How does a binder grip a patch that is greasy in the middle and charged at the edges? This site, on a site-specific integrase from Bacilli, presents aromatic and aliphatic side chains on a helix, with arginine, lysine and glutamate nearby and a loop of accessible backbone beyond. A partner must bury the nonpolar surface without stranding the polar groups.

The target: MIPENSIQSQHRKMVYEMLFYTGLRIGELQALTWENVSLEKNQTTVEKTLIYKDKNDWYFSTPKTNKSYRTIGIGKTLSGKLKKWKELQSMIGNFEYMSQLDWTFTPSYSFSN

The starting nanobody: QVQLVESGGGLVQPGGSLRLSCAASGFKNRKELYGWFRQDPGKEREFVAALPPWNDFFAYADSVKGRFTISRDNAKNTLYLQMNNPKPEDTAVYYCARSHQDTPGDEIQPLRYWGQGTQVTVSS

Structure prediction before any mutation:
């Protein structure tokens, strides 16, 4: 209970900080995979948004315009926090909630609640 | 015109309490993520607390957990930060923030909004 709630709480905090710092829409953030995040360049690239109805009915939607496709700087502090999150996420292992993409933010923590 | 205005800052003694307010105006009644950040001169803004539209999934920085409480009065469209048992290291300018999740299609708008800040000084 406590370790699980602590992991979910850390994930939730990371999601909120990313939303505030980057200005991303929640669907854009939920669509991120680690391919979209450069911890070395302190950047994230928004390519798509996640349209989610349930774990068996979801898809990616691509931007209609080039204004929605963008690369955003995230700063050294937030990159450091993301690195710690990535390490914690890898220790938890894969969880087949939706698909086995390399999700930046774990879908079971985002959607199962 | 959208606006976030912080108030309630000032001088407080250690062990006392202070309540910060953030009046939000010009925003539609939508599910939005609100939060508080703080900043020392020359440093990056530091996350303090977040209040999701669900109210059940608050987040707090470890340094303030158990002492600060974020809340909102929807009728007044006002966000609060209750600061109990403040410490000298809590001295900072406190900023209210909002993450805008619905952006109209072709409009160019900030996806996040910050207030002007309110100074909190905890005497040593």
């Amino acid at each position: 209970m406590i370790p699980e709630n602590s992991i979910q709480s850390q994930h939730r905090k990371m999601v909120y900080e990313m939303l505030f710092y980057t200005g991303l829409r929640i669907g854009e953030l939920q669509a991120l995979t680690w391919e979209n995040v450069s911890l070395e360049k302190n950047q994230t690239t928004v390519e798509k948004t996640l349209i989610y109805k349930d774990k068996n009915d979801w898809y990616f939607s691509t931007p209609k315009t080039n204004k929605s496709y963008r690369t955003i700087g995230i700063g050294k502090t937030l990159s450091g926090k993301l690195k710690k999150w990535k390490e914690l996420q890898s220790m938890i292992g894969n969880f087949e909630y939706m698909s086995q993409l390399d999700w930046t933010f774990t879908p079971s923590y985002s959607f199962s609640n | 015109q959208v606006q976030l205005v912080e108030s309630g800052g000032g001088l407080v003694q250690p062990g006392g309490s202070l309540r910060l307010s953030c009046a939000a105006s010009g925003f539609k009644n939508r599910k939005e993520l609100y939060g508080w950040f703080r900043q020392d001169p020359g440093k990056e803004r530091e996350f303090v607390a977040a209040l999701p539209p669900w109210n059940d999934f608050f987040a707090y920085a470890d340094s303030v957990k158990g002492r600060f409480t974020i809340s909102r009065d929807n009728a007044k469209n006002t966000l609060y930060l209750q600061m109990n048992n403040p410490k000298p290291e809590d001295t900072a300018v406190y900023y209210c923030a909002r993450s805008h999740q619905d952006t109209p299609g072709d409009e160019i708008q900030p996806l996040r909004y910050w207030g002007q800040g309110t100074q909190v000084t905890v005497s040593s």

All structures and binding outcomes here came from a predictive model, not from experiments. Numbering is sequential along each chain, rather than by an antibody scheme, and every substitution was in the binder.

In the starting design, the first running best, CDR1, CDR2 and framework residues lay against the target's helix around Tyr16 and Phe20, while CDR3 reached toward its Arg25 and Ile26.

## Mutant 1: positions 33, 57, 112

With Leu33Phe/Phe57Tyr/Arg112Lys, computed binding went down sharply. Originally, Leu33 lay against the target's Tyr16, Leu19 and Phe20, Phe57 against its Arg12, and Arg112 hydrogen-bonded to the backbone of its Phe20 and Tyr21. The substitutions looked conservative, yet the mutant could not be placed reliably, leaving no new contacts to interpret.

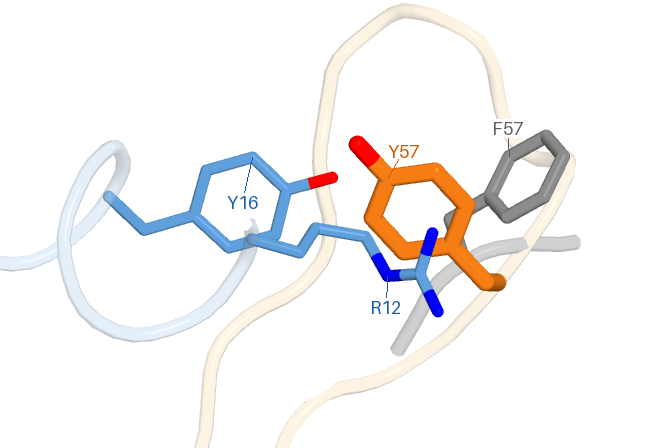
Phe57Tyr, overlaid on the earlier pose near Arg12 and Tyr16, with the old side chain gray, the new one orange and target residues blue. The close-ups each come from a single predicted structure, whose polar contacts are dashed; the text follows the consensus of the predictions, so the two can differ.

## Mutant 2: positions 33, 103, 111

Leu33Asn/Thr103Tyr/Leu111Phe made predicted binding far weaker. Thr103 and Leu111 had only grazed the target's Arg25 and Gly23, respectively, whereas Leu33 sat in its hydrophobic center. No dependable pose emerged, but a polar amide among those greasy side chains is a plausible liability.

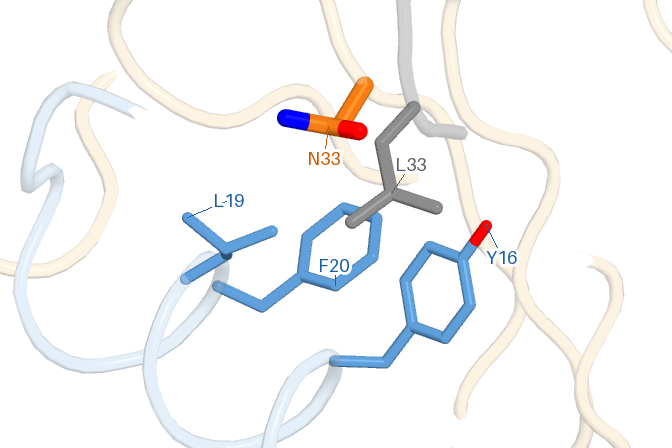
Leu33Asn beside the target's Tyr16, Leu19 and Phe20.

## Mutant 3: positions 57, 99, 111

Phe57Leu/Ser99Ala/Leu111Thr made the modelled interaction stronger and became the running best. Leu57 kept the contact with the target's Arg12 and the backbone hydrogen bond to its Tyr16. Ala99 settled against the target's Phe20, which serine had only brushed, while Thr111 stayed peripheral.

Elsewhere, the binder's Ala50, Trp54 and Arg112 gained contacts with Phe20, Ile26 and Thr22, respectively. Removing a hydroxyl beside an aromatic ring may have helped, though no substitution was tested alone.

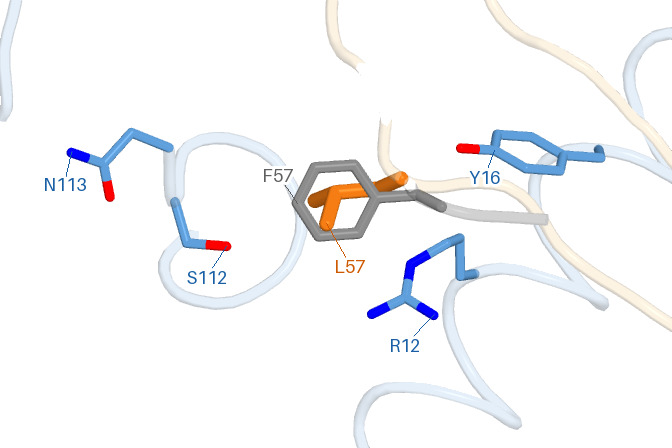
Phe57Leu with the target's Arg12, Tyr16, Ser112 and Asn113.

## Mutant 4: positions 101, 108, 110, 111

Gln101Arg/Ile108Glu/Pro110Tyr/Thr111Tyr was predicted to destabilize the complex severely. Gln101 had hydrogen-bonded to the backbone of the target's Leu24 and Ile26, and Ile108 had touched its Lys67. The mutant's position was uncertain, but arginine at 101 would give up the amide and bring positive charge near the target's Arg25.

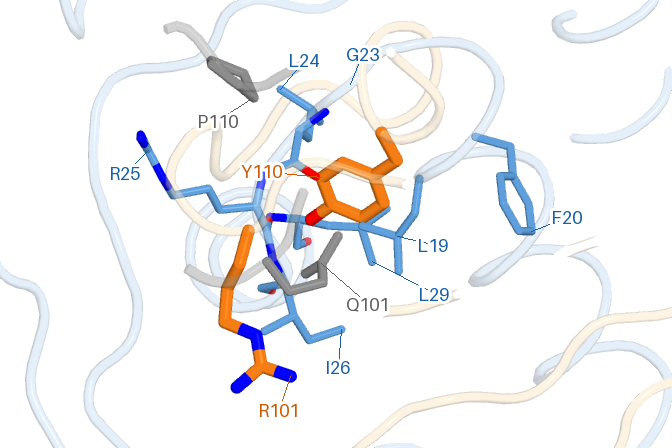
Gln101Arg and Pro110Tyr, overlaid on the earlier pose along the target's Gly23, Leu24, Arg25 and Ile26.

## Mutant 5: positions 35, 54, 59, 105

Gly35Glu/Trp54Phe/Ala59Phe/Gly105Gln was far inferior by the score. Trp54 had spanned the target's Tyr16, Leu19 and Ile26, and Ala59 had nestled against its Arg12, Lys13 and Tyr16. Without a trustworthy pose, crowding at 59 and a charge at 35, near the target's Phe20, remain only suspects.

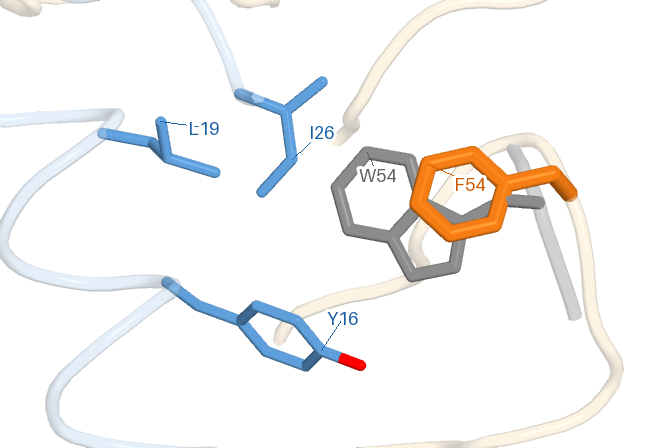
Trp54Phe, overlaid on the earlier pose by the target's Tyr16, Leu19 and Ile26.

## Mutant 6: positions 33, 58, 106

Computed binding fell steeply with Leu33Ala/Phe58Ile/Asp106Thr. Ala33 still reached the target's Tyr16 but lost Leu19 and Phe20, while Ile58 and Thr106 made only glancing contacts. The binder's Arg112 also let go of the target's Thr22 and Gly23. Despite some added framework contacts, a methyl group at 33 probably left too much hydrophobic surface uncovered.

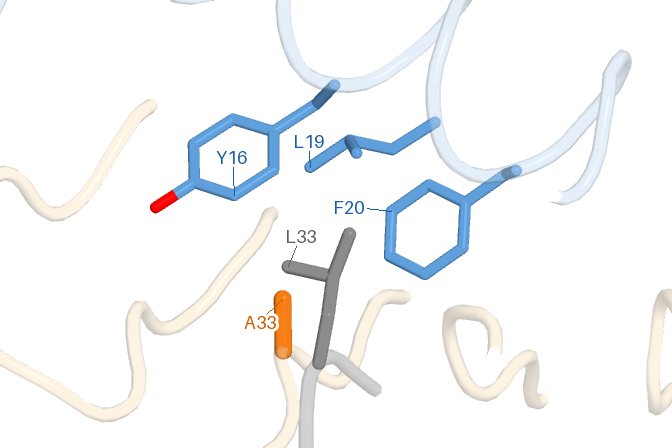
Leu33Ala facing the target's Tyr16, Leu19 and Phe20.

## Mutant 7: positions 33, 101, 110, 112

For Leu33Asn/Gln101Arg/Pro110Leu/Arg112Asp, the modelled interaction got much weaker. Arg112 had stretched along the target from Phe20 to Gly23, hydrogen-bonding to the Tyr21 backbone, a reach that short, acidic aspartate could hardly reproduce. With two other anchors also replaced and no settled pose, the cause stayed unresolved.

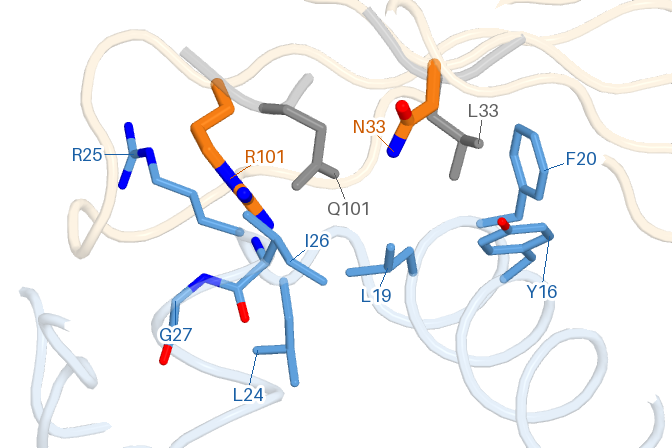
Leu33Asn and Gln101Arg, overlaid on the earlier pose near the target's Tyr16, Leu19, Phe20, Arg25 and Ile26.

## Mutant 8: positions 33, 57, 101, 110

Predicted binding was much weaker for Leu33Asn/Leu57Arg/Gln101Arg/Pro110Tyr. Leu57 had rested on the target's Arg12 and Gln101 on its Arg25, so both new arginines risked repulsion. That is conjecture, since the model found no convincing arrangement and the nonpolar Leu33 was gone too.

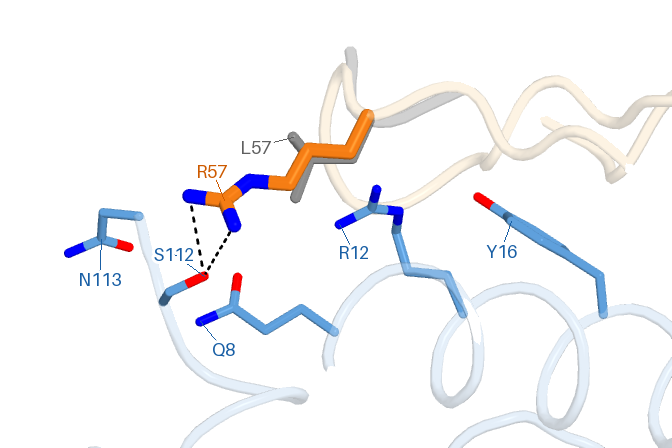
Leu57Arg among the target's Gln8, Arg12, Tyr16 and Asn113.

## Mutant 9: positions 35, 105, 107

Gly35Ile/Gly105Arg/Glu107Thr sent computed binding a long way down. Ile35 made firmer contact with the target's Phe20 than glycine had. However, the previously unengaged position 105 now put an arginine against its Glu28 and the like-charged Arg25, and Thr107 lost the backbone hydrogen bond from Glu107 to Arg25.

The pose shifted, and the binder's Arg45 and Arg112 lost contacts with the target's Tyr21, as did Ala50 with Phe20. Adding positive charge and removing negative charge near Arg25 may have contributed.

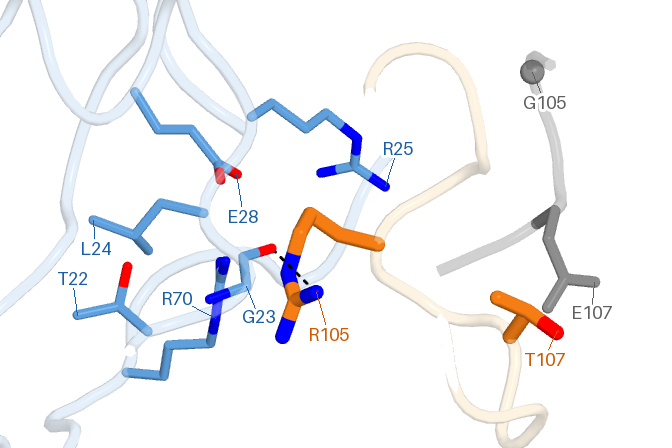
Gly105Arg and Glu107Thr near the target's Leu24, Arg25 and Glu28, with the old binder overlaid on the new pose.

## Mutant 10: positions 33, 54, 108, 112

Leu33Asn/Trp54Arg/Ile108Met/Arg112Asp was predicted to destabilize the complex greatly. Leu33 and Trp54 had together covered the target's Tyr16, Leu19, Phe20 and Ile26. No reliable complex was modelled, though making both polar would plausibly remove much of the reward for burying that surface.

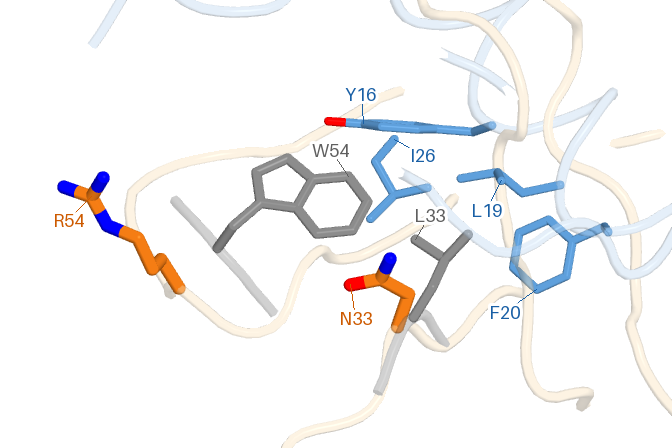
Trp54Arg and Leu33Asn, overlaid on the earlier pose by the target's Tyr16, Leu19, Phe20 and Ile26.

## Mutant 11: positions 50, 52, 54, 58

The modelled interaction weakened drastically with Ala50Ser/Pro52Thr/Trp54Asn/Phe58Tyr. Ala50, Pro52 and Trp54 had formed a largely nonpolar cradle for the target's Tyr16. Every replacement added polarity, and losing proline may have loosened CDR2, but the pose was too uncertain to confirm either idea.

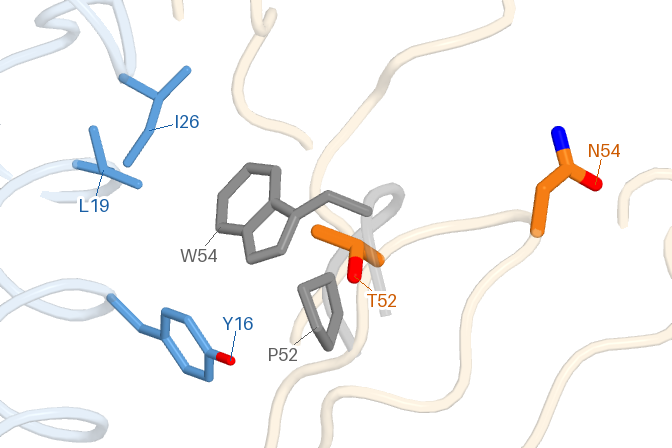
Trp54Asn and Pro52Thr, overlaid on the earlier pose near the target's Tyr16, Leu19 and Ile26.

## Mutant 12: positions 50, 110, 112

Ala50Val/Pro110Tyr/Arg112Leu proved greatly inferior by the score. Ala50 had fitted against the target's Tyr16 and Phe20, perhaps with no room for branching, and leucine could not supply Arg112's hydrogen bond. Pro110 had lacked a steady partner. The mutant found no clear placement, so these effects could not be separated.

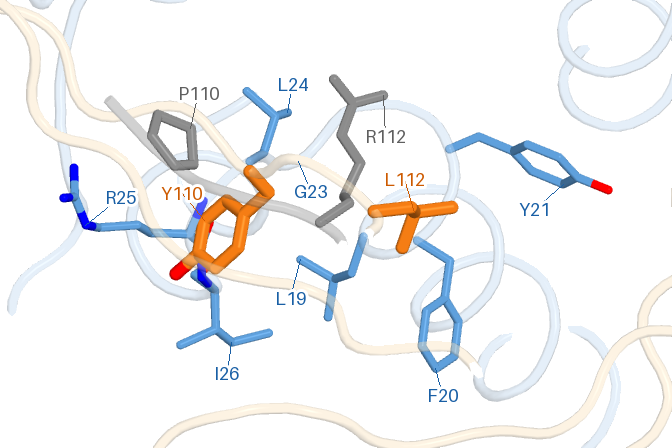
Pro110Tyr and Arg112Leu, overlaid on the earlier pose near the target's Phe20, Tyr21, Gly23 and Arg25.

## Mutant 13: positions 33, 99, 107, 112

With Leu33Tyr/Ala99Ile/Glu107Tyr/Arg112Ile, computed binding went up, and this became the running best. Tyr33 kept leucine's contacts with the target's Tyr16, Leu19 and Phe20, and Ile99 reached Leu19 as well as Phe20. Ile112 retained only Phe20, giving up arginine's hydrogen bond, and Tyr107 merely skimmed the target's Arg25, losing its own.

The binder's Phe47 and Phe58 gained backbone hydrogen bonds to Tyr21 and Arg12, respectively, and Pro110 met Arg25, while Ala50 lost Phe20 and Trp54 lost Ile26. Fuller nonpolar enclosure of the target's Leu19 and Phe20 may explain the gain, but the credit belongs to the whole set.

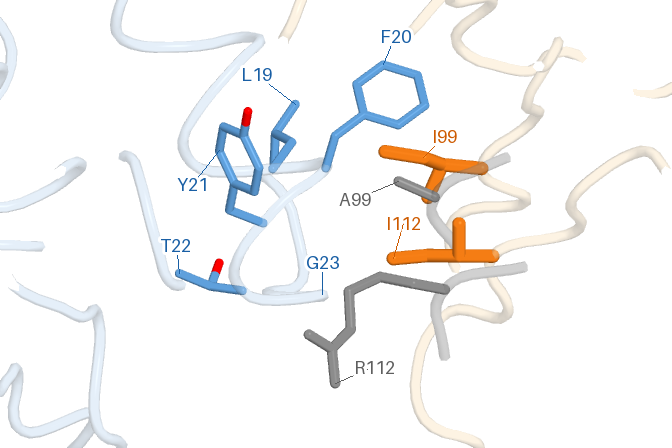
Arg112Ile and Ala99Ile around the target's Leu19, Phe20 and Tyr21.

## Mutant 14: positions 34, 99, 102, 108

Tyr34Leu/Ile99Gly/Asp102Pro/Ile108Gly left predicted binding far weaker. Glycine removed the side chain with which Ile99 had touched the target's Leu19 and Phe20, and Ile108's backbone had bonded to its Arg25. New glycines and a proline could also have reshaped CDR3, though no credible pose was available to check.

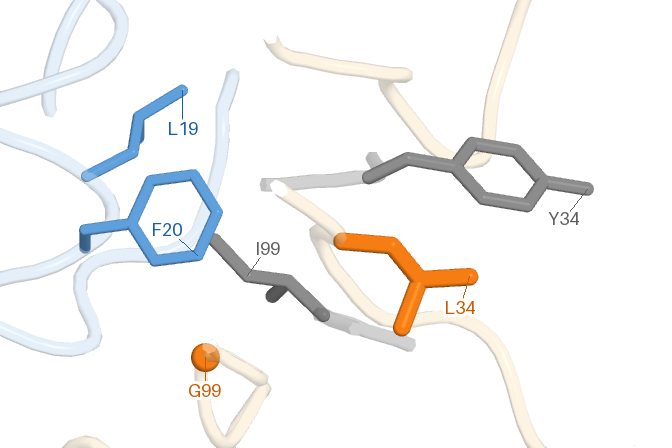
Ile99Gly and Tyr34Leu beside the target's Leu19 and Phe20.

## Mutant 15: positions 34, 58, 99

The modelled interaction got weaker with Tyr34Met/Phe58Thr/Ile99Met. Met34 remained marginal, and Thr58 preserved the backbone hydrogen bond to the target's Arg12. Met99 kept its Leu19 but lost Phe20.

The binder's Gln101 also lost its hydrogen bonds to the target's Leu24 and Ile26 and its contact with Arg25. These losses apparently outweighed new contacts from Ala59 to Arg12 and from Gln109 to the Gly23 backbone.

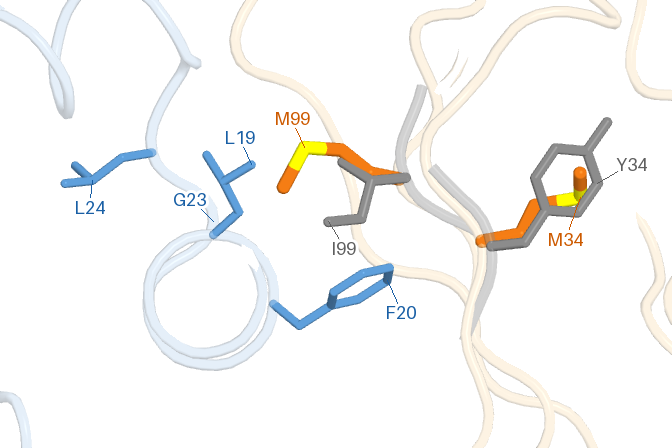
Ile99Met and Tyr34Met near the target's Leu19, Phe20, Gly23 and Leu24.

## Mutant 16: positions 50, 57, 99

Ala50Leu/Leu57Ile/Ile99Val lowered computed binding dramatically. All three positions stayed aliphatic, yet the binder could not be docked with confidence. Shape may have mattered: leucine added bulk where Ala50 met the target's Tyr16, isoleucine moved the branch point beside its Arg12, and valine shortened the reach toward Leu19 and Phe20.

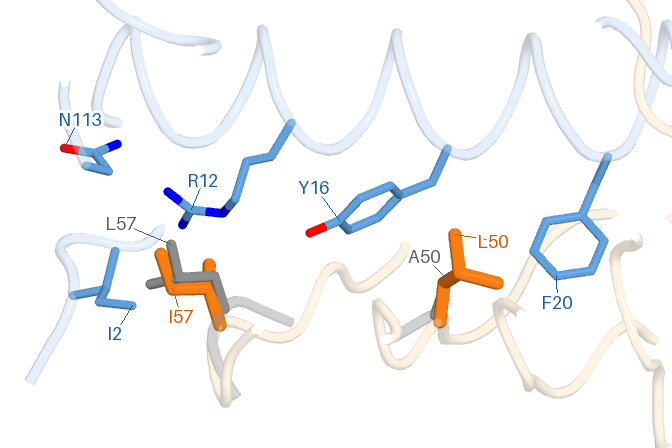
Leu57Ile and Ala50Leu, overlaid on the earlier pose near the target's Arg12, Tyr16 and Phe20.

## Mutant 17: positions 34, 57, 110

Tyr34Ile/Leu57Arg/Pro110Gly was predicted to be strongly destabilizing. Pro110 had by now come to rest on the target's Leu24 and Arg25, and glycine offered neither its ring nor its rigidity. Arg57 would again have faced the target's Arg12. The pose was unresolved, so both explanations are tentative.

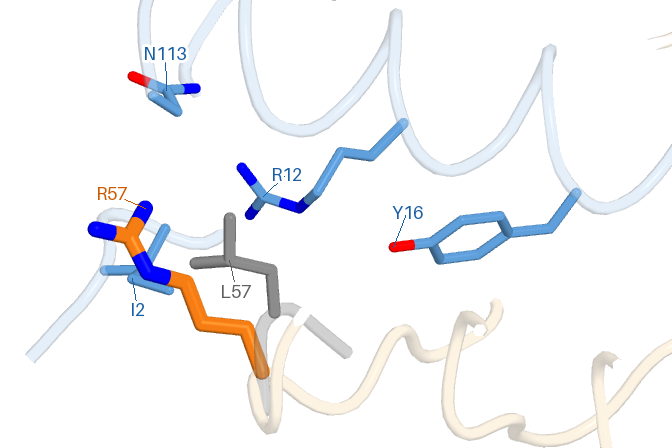
Leu57Arg, overlaid on the earlier pose by the target's Ile2, Arg12, Tyr16 and Asn113.

## Mutant 18: positions 33, 50, 57

Predicted binding was far weaker with Tyr33Phe/Ala50Tyr/Leu57Glu. Glutamate might have paired with the target's Arg12, where Leu57 had rested, but no well-defined complex appeared. Tyrosine at 50 may have crowded the target's Tyr16, and the effect of losing Tyr33's hydroxyl could not be isolated.

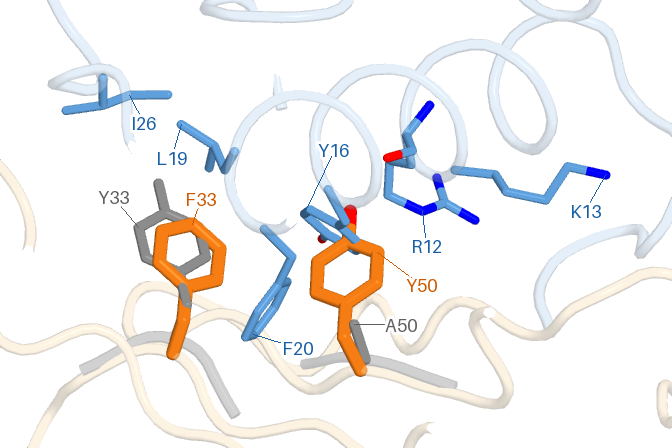
Tyr33Phe and Ala50Tyr, overlaid on the earlier pose around the target's Lys13, Tyr16, Leu19 and Phe20.

## What the predictions favor

The best design overall was mutant 13, carrying Leu33Tyr/Phe57Leu/Ser99Ile/Glu107Tyr/Leu111Thr/Arg112Ile relative to the start. Its predicted binding was far stronger than the starting design's, with moderate confidence in the interface.

Its sequence: QVQLVESGGGLVQPGGSLRLSCAASGFKNRKEYYGWFRQDPGKEREFVAALPPWNDLFAYADSVKGRFTISRDNAKNTLYLQMNNPKPEDTAVYYCARIHQDTPGDYIQPTIYWGQGTQVTVSS

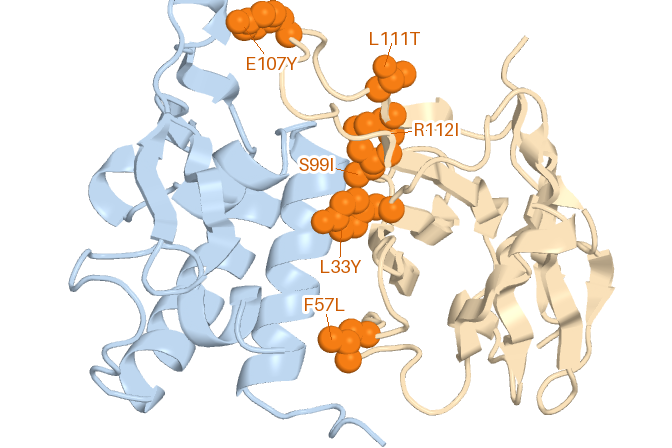
The final complex, with the target pale blue, the binder pale orange and side chains that differ from the start as orange spheres.

Because substitutions always came in groups, the lessons are inferences. The predictions favor close, nonpolar cover for the target's Tyr16, Leu19 and Phe20: tyrosine or leucine at binder position 33, isoleucine at 99 and 112, and the retained Phe37, Ala50, Pro52 and Ala97. Greasiness alone was not enough, as mutants with Phe33, Val99, Met99 or Leu112 fared worse.

Around that core, they favor binder Leu57 against the target's Arg12, Gln101 bonded to the backbone of its Leu24 and Ile26, and Pro110 against its Arg25. The framework contributed too, with Asp62 salt-bridged to the target's Lys13, Glu44 hydrogen-bonded to its Thr77, and Phe47 against its Lys13 and Glu17.

The predictions argue against small or strongly polar residues at 33, anything larger than alanine at 50, a polar replacement for Trp54, and new positive charge near the target's Arg12 or Arg25.